User: A lone tryptophan stands out among the loop residues at this site, near a helix that mixes hydrophobic and polar side chains. The target is an MGMT family protein from Actinomycetota, possibly just one domain of it, and the binder is a nanobody.

Target sequence: MSRSTTLEQILTIVESIPAGRVTTYGSIADHVEGASARSVGHTLRTDGHEAPWWRVVNASGRPAPGVEQAARRHFSAEHTPLVEHGDGTYSVDLGAAMWQVSEGGGVDLGNRERIAATP

Starting nanobody: QVQLQESGGGLVQPGGSLRLSCAASGSISSSSIMGWYRQTPGNQRELVATILSIGLLVYADSLKGRFTISRENAENTVYLQMNSLKPEDTAIYYCKYSALKSRSRFQDYWGQGTQVTVSS

Predicted complex (target, then binder):
Amino acid sequence: MSRSTTLEQILTIVESIPAGRVTTYGSIADHVEGASARSVGHTLRTDGHEAPWWRVVNASGRPAPGVEQAARRHFSAEHTPLVEHGDGTYSVDLGAAMWQVSEGGGVDLGNRERIAATP
Amino acid sequence: QVQLQESGGGLVQPGGSLRLSCAASGSISSSSIMGWYRQTPGNQRELVATILSIGLLVYADSLKGRFTISRENAENTVYLQMNSLKPEDTAIYYCKYSALKSRSRFQDYWGQGTQVTVSS
């Protein structure tokens, strides 16, 4: 009967993102039932302070407004590929840094059903 | 308080296979990350593969296709099937268990490691 909450699932996915890689709010939401890109962002703002929150960016590769400088320090430390823009802003180079969640042959939706439907 | 018991390491010839297992016991969370890291002398531990309790996988890019991670949640056990082993796969393989403890802080637990040696 014990299921992890949407909050726990979001934070667990974020924790698993490797250093130097990123994913998007929408990509996380696609793997968490009941989540949206907006609600993932809200979760990280309210409950994600100890998580690697900078590894989650929008579809353009940009950190949340207001945390660009803090995120940049983390990206520099982790050697995350960045694209510098002419207006002094930056984004993460998604082509180089996007982390793909693997659903390989041994792990699929059936594994989730087996976990939930334990005999 | 989580304890990890690893097994399945050993000596194998190039091209061979091994299956590692790691059983977690103690205060087990319903939301956790389990996986395998490996380490050679003088280097940091490197990711091999992880699997989340919700069934999602993360592999090191270079190892995808040769290694397969799987998880049996009823027994809190993770397996690493290693095929087509090469001498460069020689390392101590460590099991890791991570679970959310408070706020957004995860607590990590490590096994004692199991040696894998690939040599002719």

How do they meet?

Expert: All structures and binding effects here come from a prediction model, with none measured in a laboratory. Numbering is sequential along each chain, without an antibody scheme, and swaps are always in the binder. Its CDR1 and CDR3 lie against the target helix bearing Leu11, Thr12 and Glu15, while CDR2 reaches from that helix to the loop carrying the tryptophan, Trp99.

User: What does p.Ser53Leu + p.Ile54Met + p.Leu56Thr do in CDR2?

Expert: The variant is predicted to bind much more weakly than the starting design, and cannot be placed reliably. Binder Ser53 has no lasting contact, but Ile54 touches target Gln9 and Ile13, and Leu56 nestles among target Ile13, His31, Val101 and Glu103. A smaller, polar threonine may fill that space poorly, though the swaps cannot be separated.

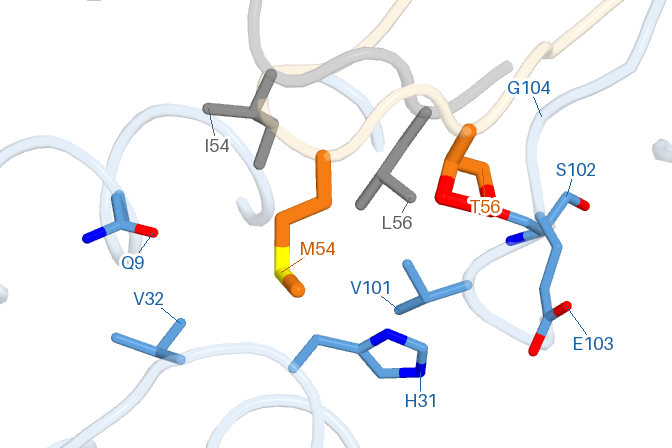
Swaps p.Ile54Met + p.Leu56Thr near target Gln9, His31 and Val101, with old side chains gray, new ones orange and target residues blue. These views use one predicted model apiece and draw its polar contacts as dashes; the discussion ignores those that don't recur across predictions.

User: And p.Arg103Lys + p.Arg105Lys in CDR3?

Expert: Predicted binding is about the same, so the starting design remains the running best. Binder position 103 still only grazes target Leu11 and Asp47, and now Thr46. Lys105 touches target Glu50 but loses arginine's salt bridge. That bridge seems dispensable, although the pose shifts and a new contact between binder Leu56 and target Ser102 may compensate.

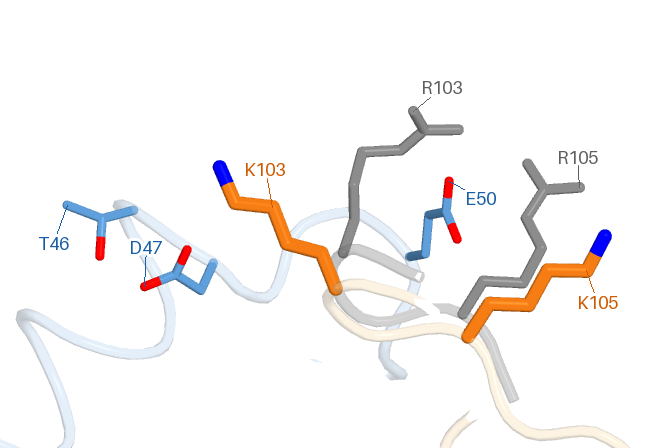
Swaps p.Arg103Lys + p.Arg105Lys beside target Thr46, Asp47 and Glu50.

User: What about p.Ser30Tyr + p.Ile33Gln + p.Arg105Ser?

Expert: Much weaker binding is predicted, with no dependable pose. In CDR1, Ser30 brushes target Ser2 and Ser4, while Ile33 rests against target Thr12 and Glu15. Making that isoleucine polar could loosen the hold on the helix, but the bulky tyrosine or the loss of binder Arg105 could also matter.

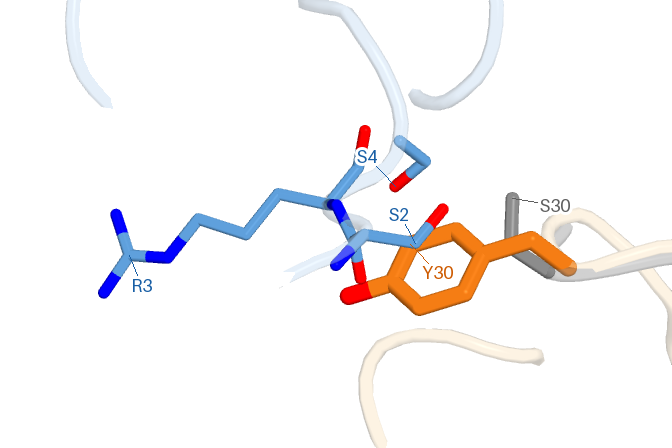
Swap p.Ser30Tyr, overlaid on the earlier design's pose, near target Ser2, Arg3 and Ser4.

User: How does p.Phe106Leu fare in CDR3?

Expert: It is predicted to bind more weakly, and its placement is uncertain. The binder's Phe106 ring spans target Leu11, Thr12 and Glu15. Leucine is hydrophobic too, so this single swap suggests that the helix favors a broad, flat side chain.

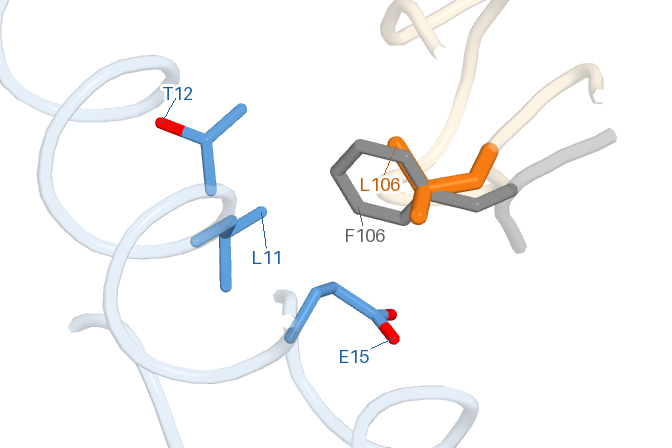
Swap p.Phe106Leu facing target Leu11, Thr12 and Glu15.

User: What happens with p.Arg103Phe + p.Phe106Ile?

Expert: This pair is expected to bind far more weakly, and no trustworthy complex emerges. Binder Arg103 only skims target Leu11 and Asp47, and a ring there evidently fails to make up for the one removed from 106. Branched isoleucine may cover the helix poorly.

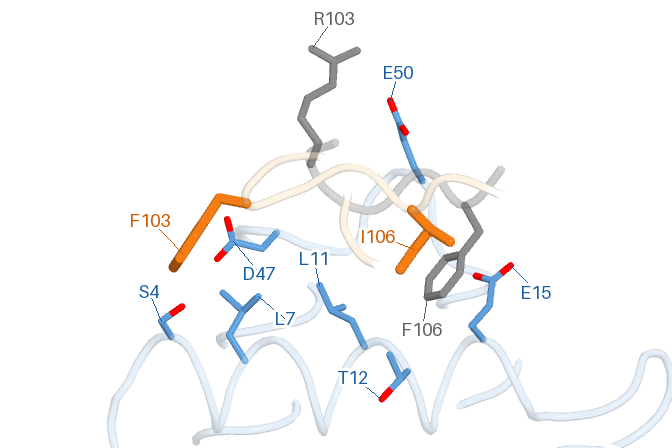
Swaps p.Arg103Phe + p.Phe106Ile with target Leu11, Thr12, Glu15 and Asp47.

User: And p.Ser31His + p.Leu100Trp + p.Phe106Arg?

Expert: The prediction is for much weaker binding, without a settled pose. Binder Ser31 in CDR1 touches target Glu8, and binder Leu100 in CDR3 touches target Leu11. Enlarging both may crowd the helix, while arginine puts a charge where the phenyl ring lies against target Leu11.

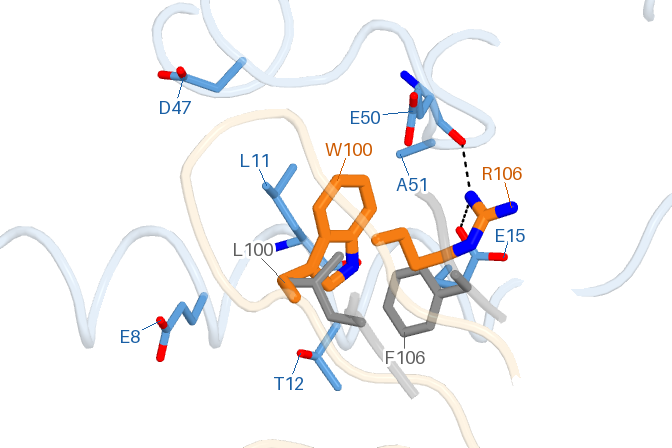
Swaps p.Leu100Trp + p.Phe106Arg with target Glu8, Leu11, Thr12 and Glu15.

User: What comes of p.Ser104Met + p.Phe106Tyr?

Expert: The variant is predicted to bind more weakly. Binder Ser104 in CDR3 hydrogen-bonds to the backbone of target Asp47, His49, Glu50 and Ala51; methionine gives that up and touches target Leu7 and Leu11 in a shifted pose. Tyr106 still meets target Leu11 and Glu15 and adds hydrogen bonding to Thr12. Losing serine's hydroxyl may be the cost, but tyrosine is not tested alone.

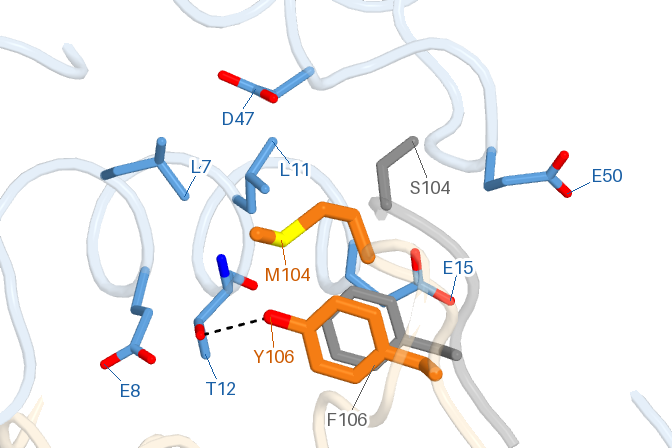
Swaps p.Ser104Met + p.Phe106Tyr with target Leu7, Leu11, Thr12 and Asp47.

User: How about p.Arg103Tyr + p.Ser104Thr?

Expert: No real change in binding is predicted. The pose moves, and Thr104 leans on target Leu11 and Asp47 without serine's backbone bonds. Tyr103 gains contact with target Leu7 and a hydrogen bond to Asp47, perhaps offsetting the loss. Serine's network therefore looks replaceable.

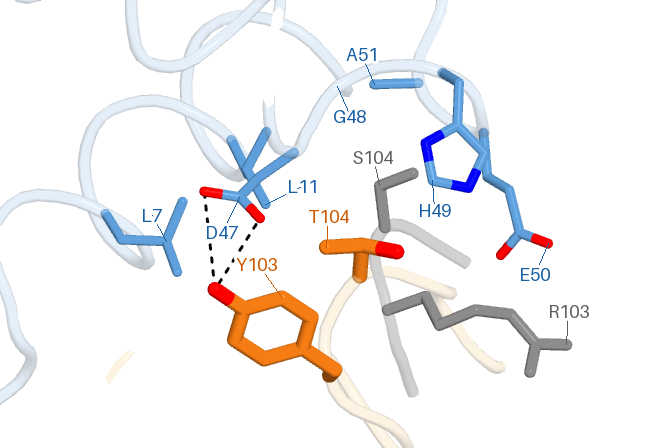
Swaps p.Arg103Tyr + p.Ser104Thr near target Leu7, Leu11, Asp47 and Glu50.

User: In CDR1, what does p.Ser31Tyr + p.Ile33Ser give?

Expert: It is predicted to bind more weakly, with its position left unresolved. Tyrosine adds bulk beside target Glu8, while serine removes much of the nonpolar surface that binder Ile33 offers target Thr12 and Glu15. Either could be responsible.

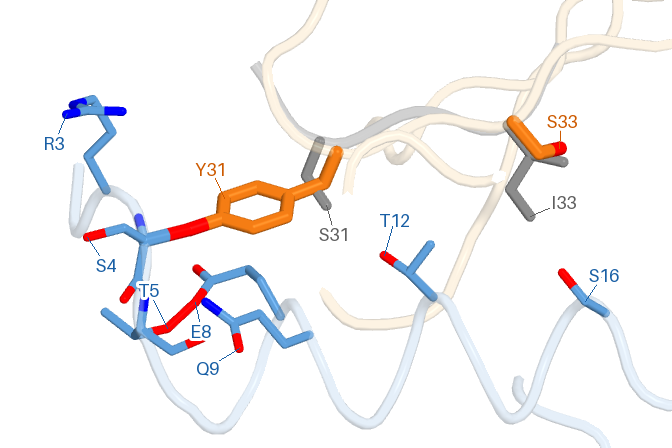
Swaps p.Ser31Tyr + p.Ile33Ser near target Glu8, Gln9, Thr12 and Ser16.

User: And p.Leu100Met?

Expert: Computed binding stays about level. Flexible methionine keeps leucine's contact with target Leu11 and also reaches Leu7 and Glu8. As the pose adjusts, however, binder Ser104 loses touch with target Leu11 and Gly48 and its bond to the Glu50 backbone, so gains and losses may cancel.

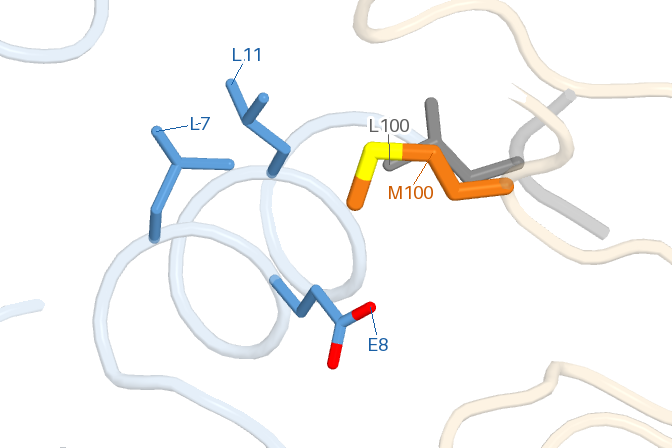
Swap p.Leu100Met beside target Leu7, Glu8 and Leu11.

User: What is the effect of p.Leu57Ile + p.Phe106Thr?

Expert: Weaker binding is predicted. In CDR2, Ile57 keeps the backbone hydrogen bond to target Ser102 and adds contact with target Gly104, to which binder Gly55 now bonds. But small Thr106 reaches only target Glu15, which binder Ile33 no longer touches in the altered pose. The loss along the helix probably outweighs the gain at the loop.

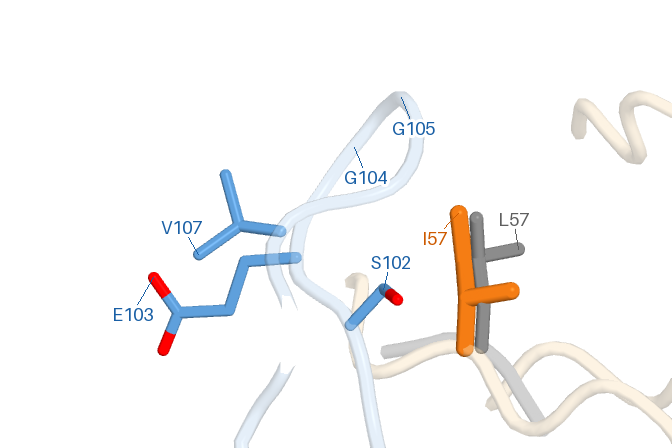
Swap p.Leu57Ile alongside target Ser102, Glu103 and Gly104.

User: And p.Ser53Arg + p.Leu100Phe + p.Phe106Pro?

Expert: This one is predicted to bind much more weakly and finds no convincing pose. Binder Ser53 has no stable contact to lose, but the other swaps both alter residues touching target Leu11. Proline removes the aromatic surface and restricts the backbone, which may distort CDR3.

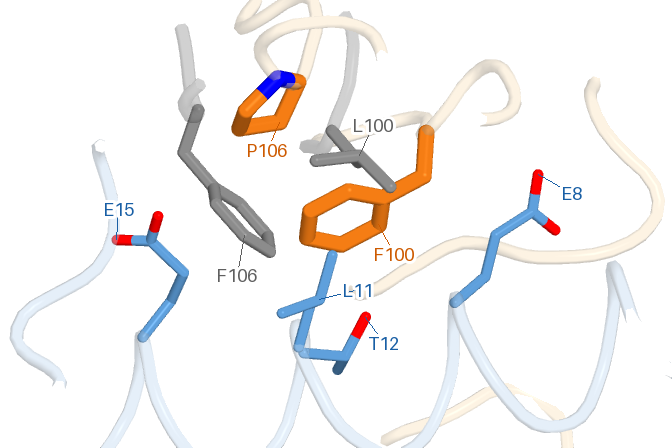
Swaps p.Leu100Phe + p.Phe106Pro with target Glu8, Leu11, Thr12 and Glu15.

User: What does p.Ser32Asn + p.Gly55Asn do?

Expert: The variant is predicted to bind more tightly and becomes the running best, carrying both swaps forward. In CDR1, Asn32 just brushes target Thr12, as serine does. In CDR2, Asn55 lightly meets target Ser102, Gly104 and Gly106, where binder Gly55 has no regular contact. A polar amide may suit that glycine-rich stretch, but the pose shifts and such faint contacts explain little.

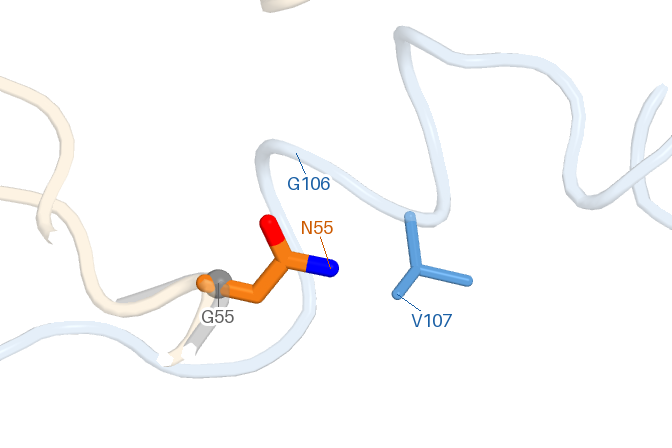
Swap p.Gly55Asn near target Gly106 and Val107.

User: On that background, what about p.Leu57Ile + p.Phe106Asn?

Expert: Against the new running best, it is expected to bind far more weakly, with no reliable placement. Isoleucine at binder 57 preserves the backbone bond to target Ser102 in the earlier variant. Suspicion therefore falls on small, polar asparagine replacing the ring over target Leu11, Thr12 and Glu15.

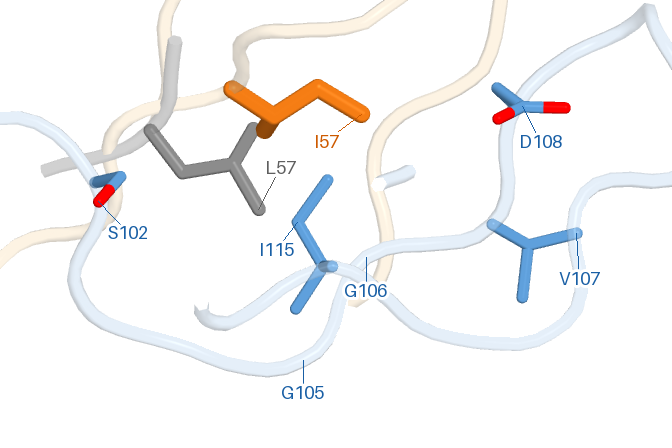
Swap p.Leu57Ile near target Ser102, Gly105 and Val107.

User: And p.Leu52Asn + p.Val58Ser + p.Lys101Glu?

Expert: Tighter binding is predicted, and all three swaps enter the running best. In CDR2, Asn52 trades leucine's contacts with target Thr12, Ile13 and Ser16 for a hydrogen bond to Ser16. Ser58 touches target Pro18, whereas valine touches Trp99, which binder Leu56 now meets. CDR3 position 101 stays out of steady contact.

The shifted pose also bonds binder Ser31 to target Ser4, while binder Ile54 and Ser104 lose some contacts. Polar partners may suit this end of the helix, though no swap can be credited individually.

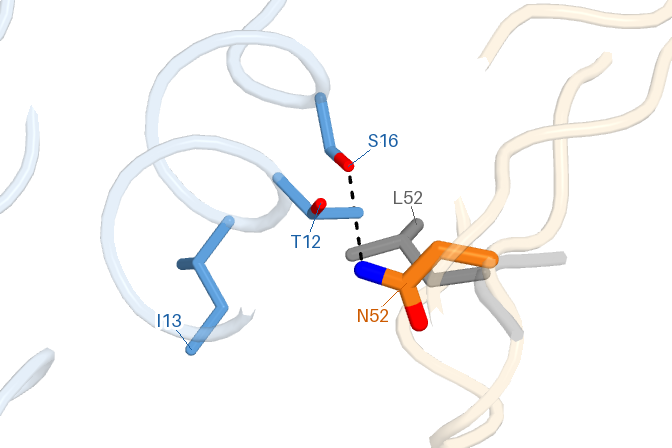
Swap p.Leu52Asn with target Thr12, Ile13 and Ser16.

User: How does p.Asn32Leu + p.Arg103Asn + p.Arg105Asn compare?

Expert: It is predicted to bind much more weakly, and the complex is poorly defined. In the running best, binder Arg103 and Arg105 form salt bridges with target Asp47 and Glu50, which neutral asparagines cannot do. Earlier variants tolerate lysines, or tyrosine at 103, so removing both charges may be the trouble. Leucine at 32, a position scarcely reaching target Thr12, could also contribute.

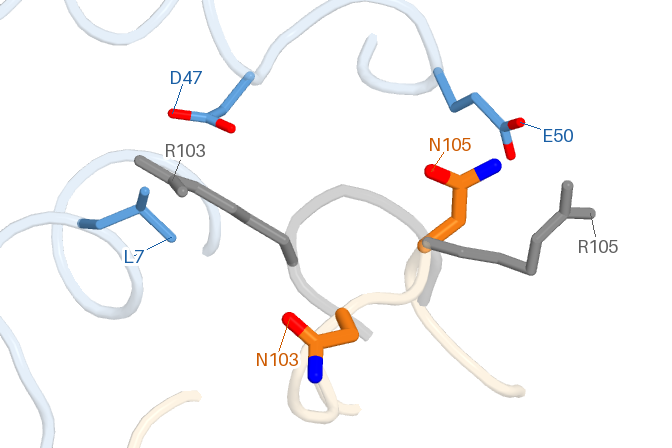
Swaps p.Arg103Asn + p.Arg105Asn, overlaid on the earlier design's pose, near target Leu7, Asp47 and Glu50.

User: What about p.Phe106Trp?

Expert: Predicted binding is essentially unchanged, so phenylalanine stays. The larger ring covers target Thr12 and Glu15 but leaves Leu11 as the pose shifts. This supports the idea that a broad aromatic face matters here, with no evident reward for extra size.

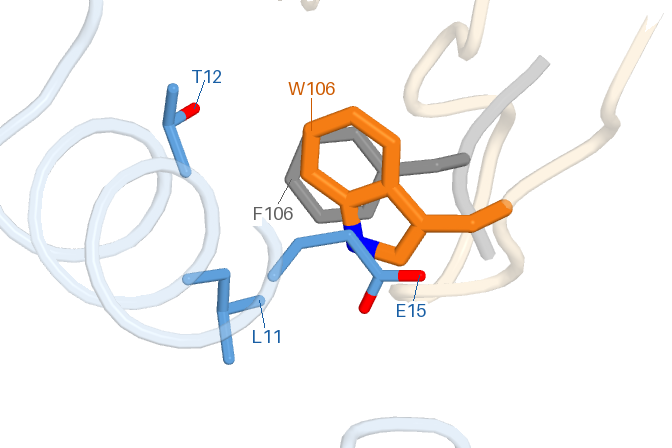
Swap p.Phe106Trp facing target Leu11, Thr12 and Glu15.

User: And p.Asn32His?

Expert: The variant is predicted to bind more tightly and takes over as the running best. Histidine, like asparagine, only grazes target Thr12, so the effect is probably indirect. In the new pose, binder Leu47, Asn52 and Ile54 gain contacts with target Pro18, Thr12 and Gln9, respectively. Binder Ser31 and Ile33 leave target Thr12, and Ser31 loses its bond to target Ser4.

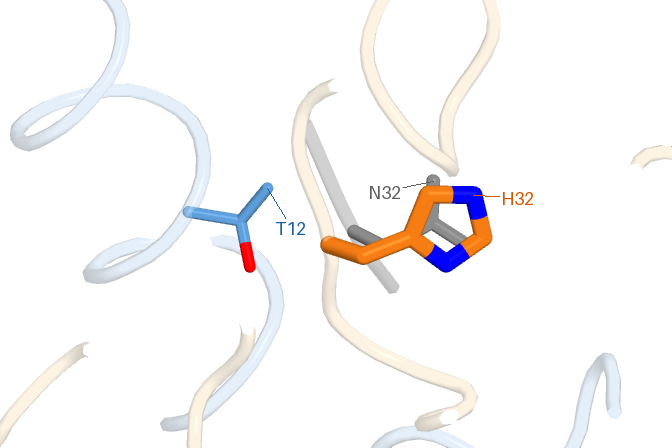
Swap p.Asn32His beside target Thr12.

User: Which design comes out best overall?

Expert: That last variant, carrying p.Ser32His + p.Leu52Asn + p.Gly55Asn + p.Val58Ser + p.Lys101Glu. It is predicted to bind much more tightly than the starting design, with a confidently modelled interface.

Final nanobody: QVQLQESGGGLVQPGGSLRLSCAASGSISSSHIMGWYRQTPGNQRELVATINSINLLSYADSLKGRFTISRENAENTVYLQMNSLKPEDTAIYYCKYSALESRSRFQDYWGQGTQVTVSS

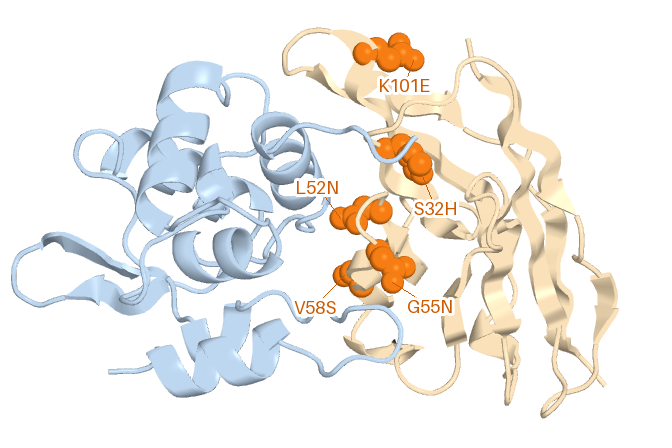
The whole final complex, with the target pale blue, the binder pale orange and side chains differing from the start as orange spheres.

User: So what does this target want from a binder?

Expert: The predictions favor a broad aromatic ring at binder 106, over target Leu11, Thr12 and Glu15: phenylalanine, or tryptophan about equally. They also favor keeping hydrophobic Ile33 and Ile54 along that helix and Leu56 among target Ile13, His31 and Val101, though these are only changed in combinations. Leucine or methionine serves at binder 100.

Polar contacts complete the modelled interface. Binder Asn52 hydrogen-bonds to target Ser16, Ser58 to target Trp99, and Ser104 to the target Asp47 backbone. The backbones of binder Asn55 and Leu57 pair with target Gly104 and Ser102, and framework Asp61 forms a salt bridge with target Arg21. Histidine is favored at binder 32 despite little direct contact.

The predictions argue most clearly against non-aromatic residues at binder 106. Less certainly, they discourage polar replacements for Ile33 or Leu56, bulky rings at 31 or 100, and removing both positive charges at 103 and 105.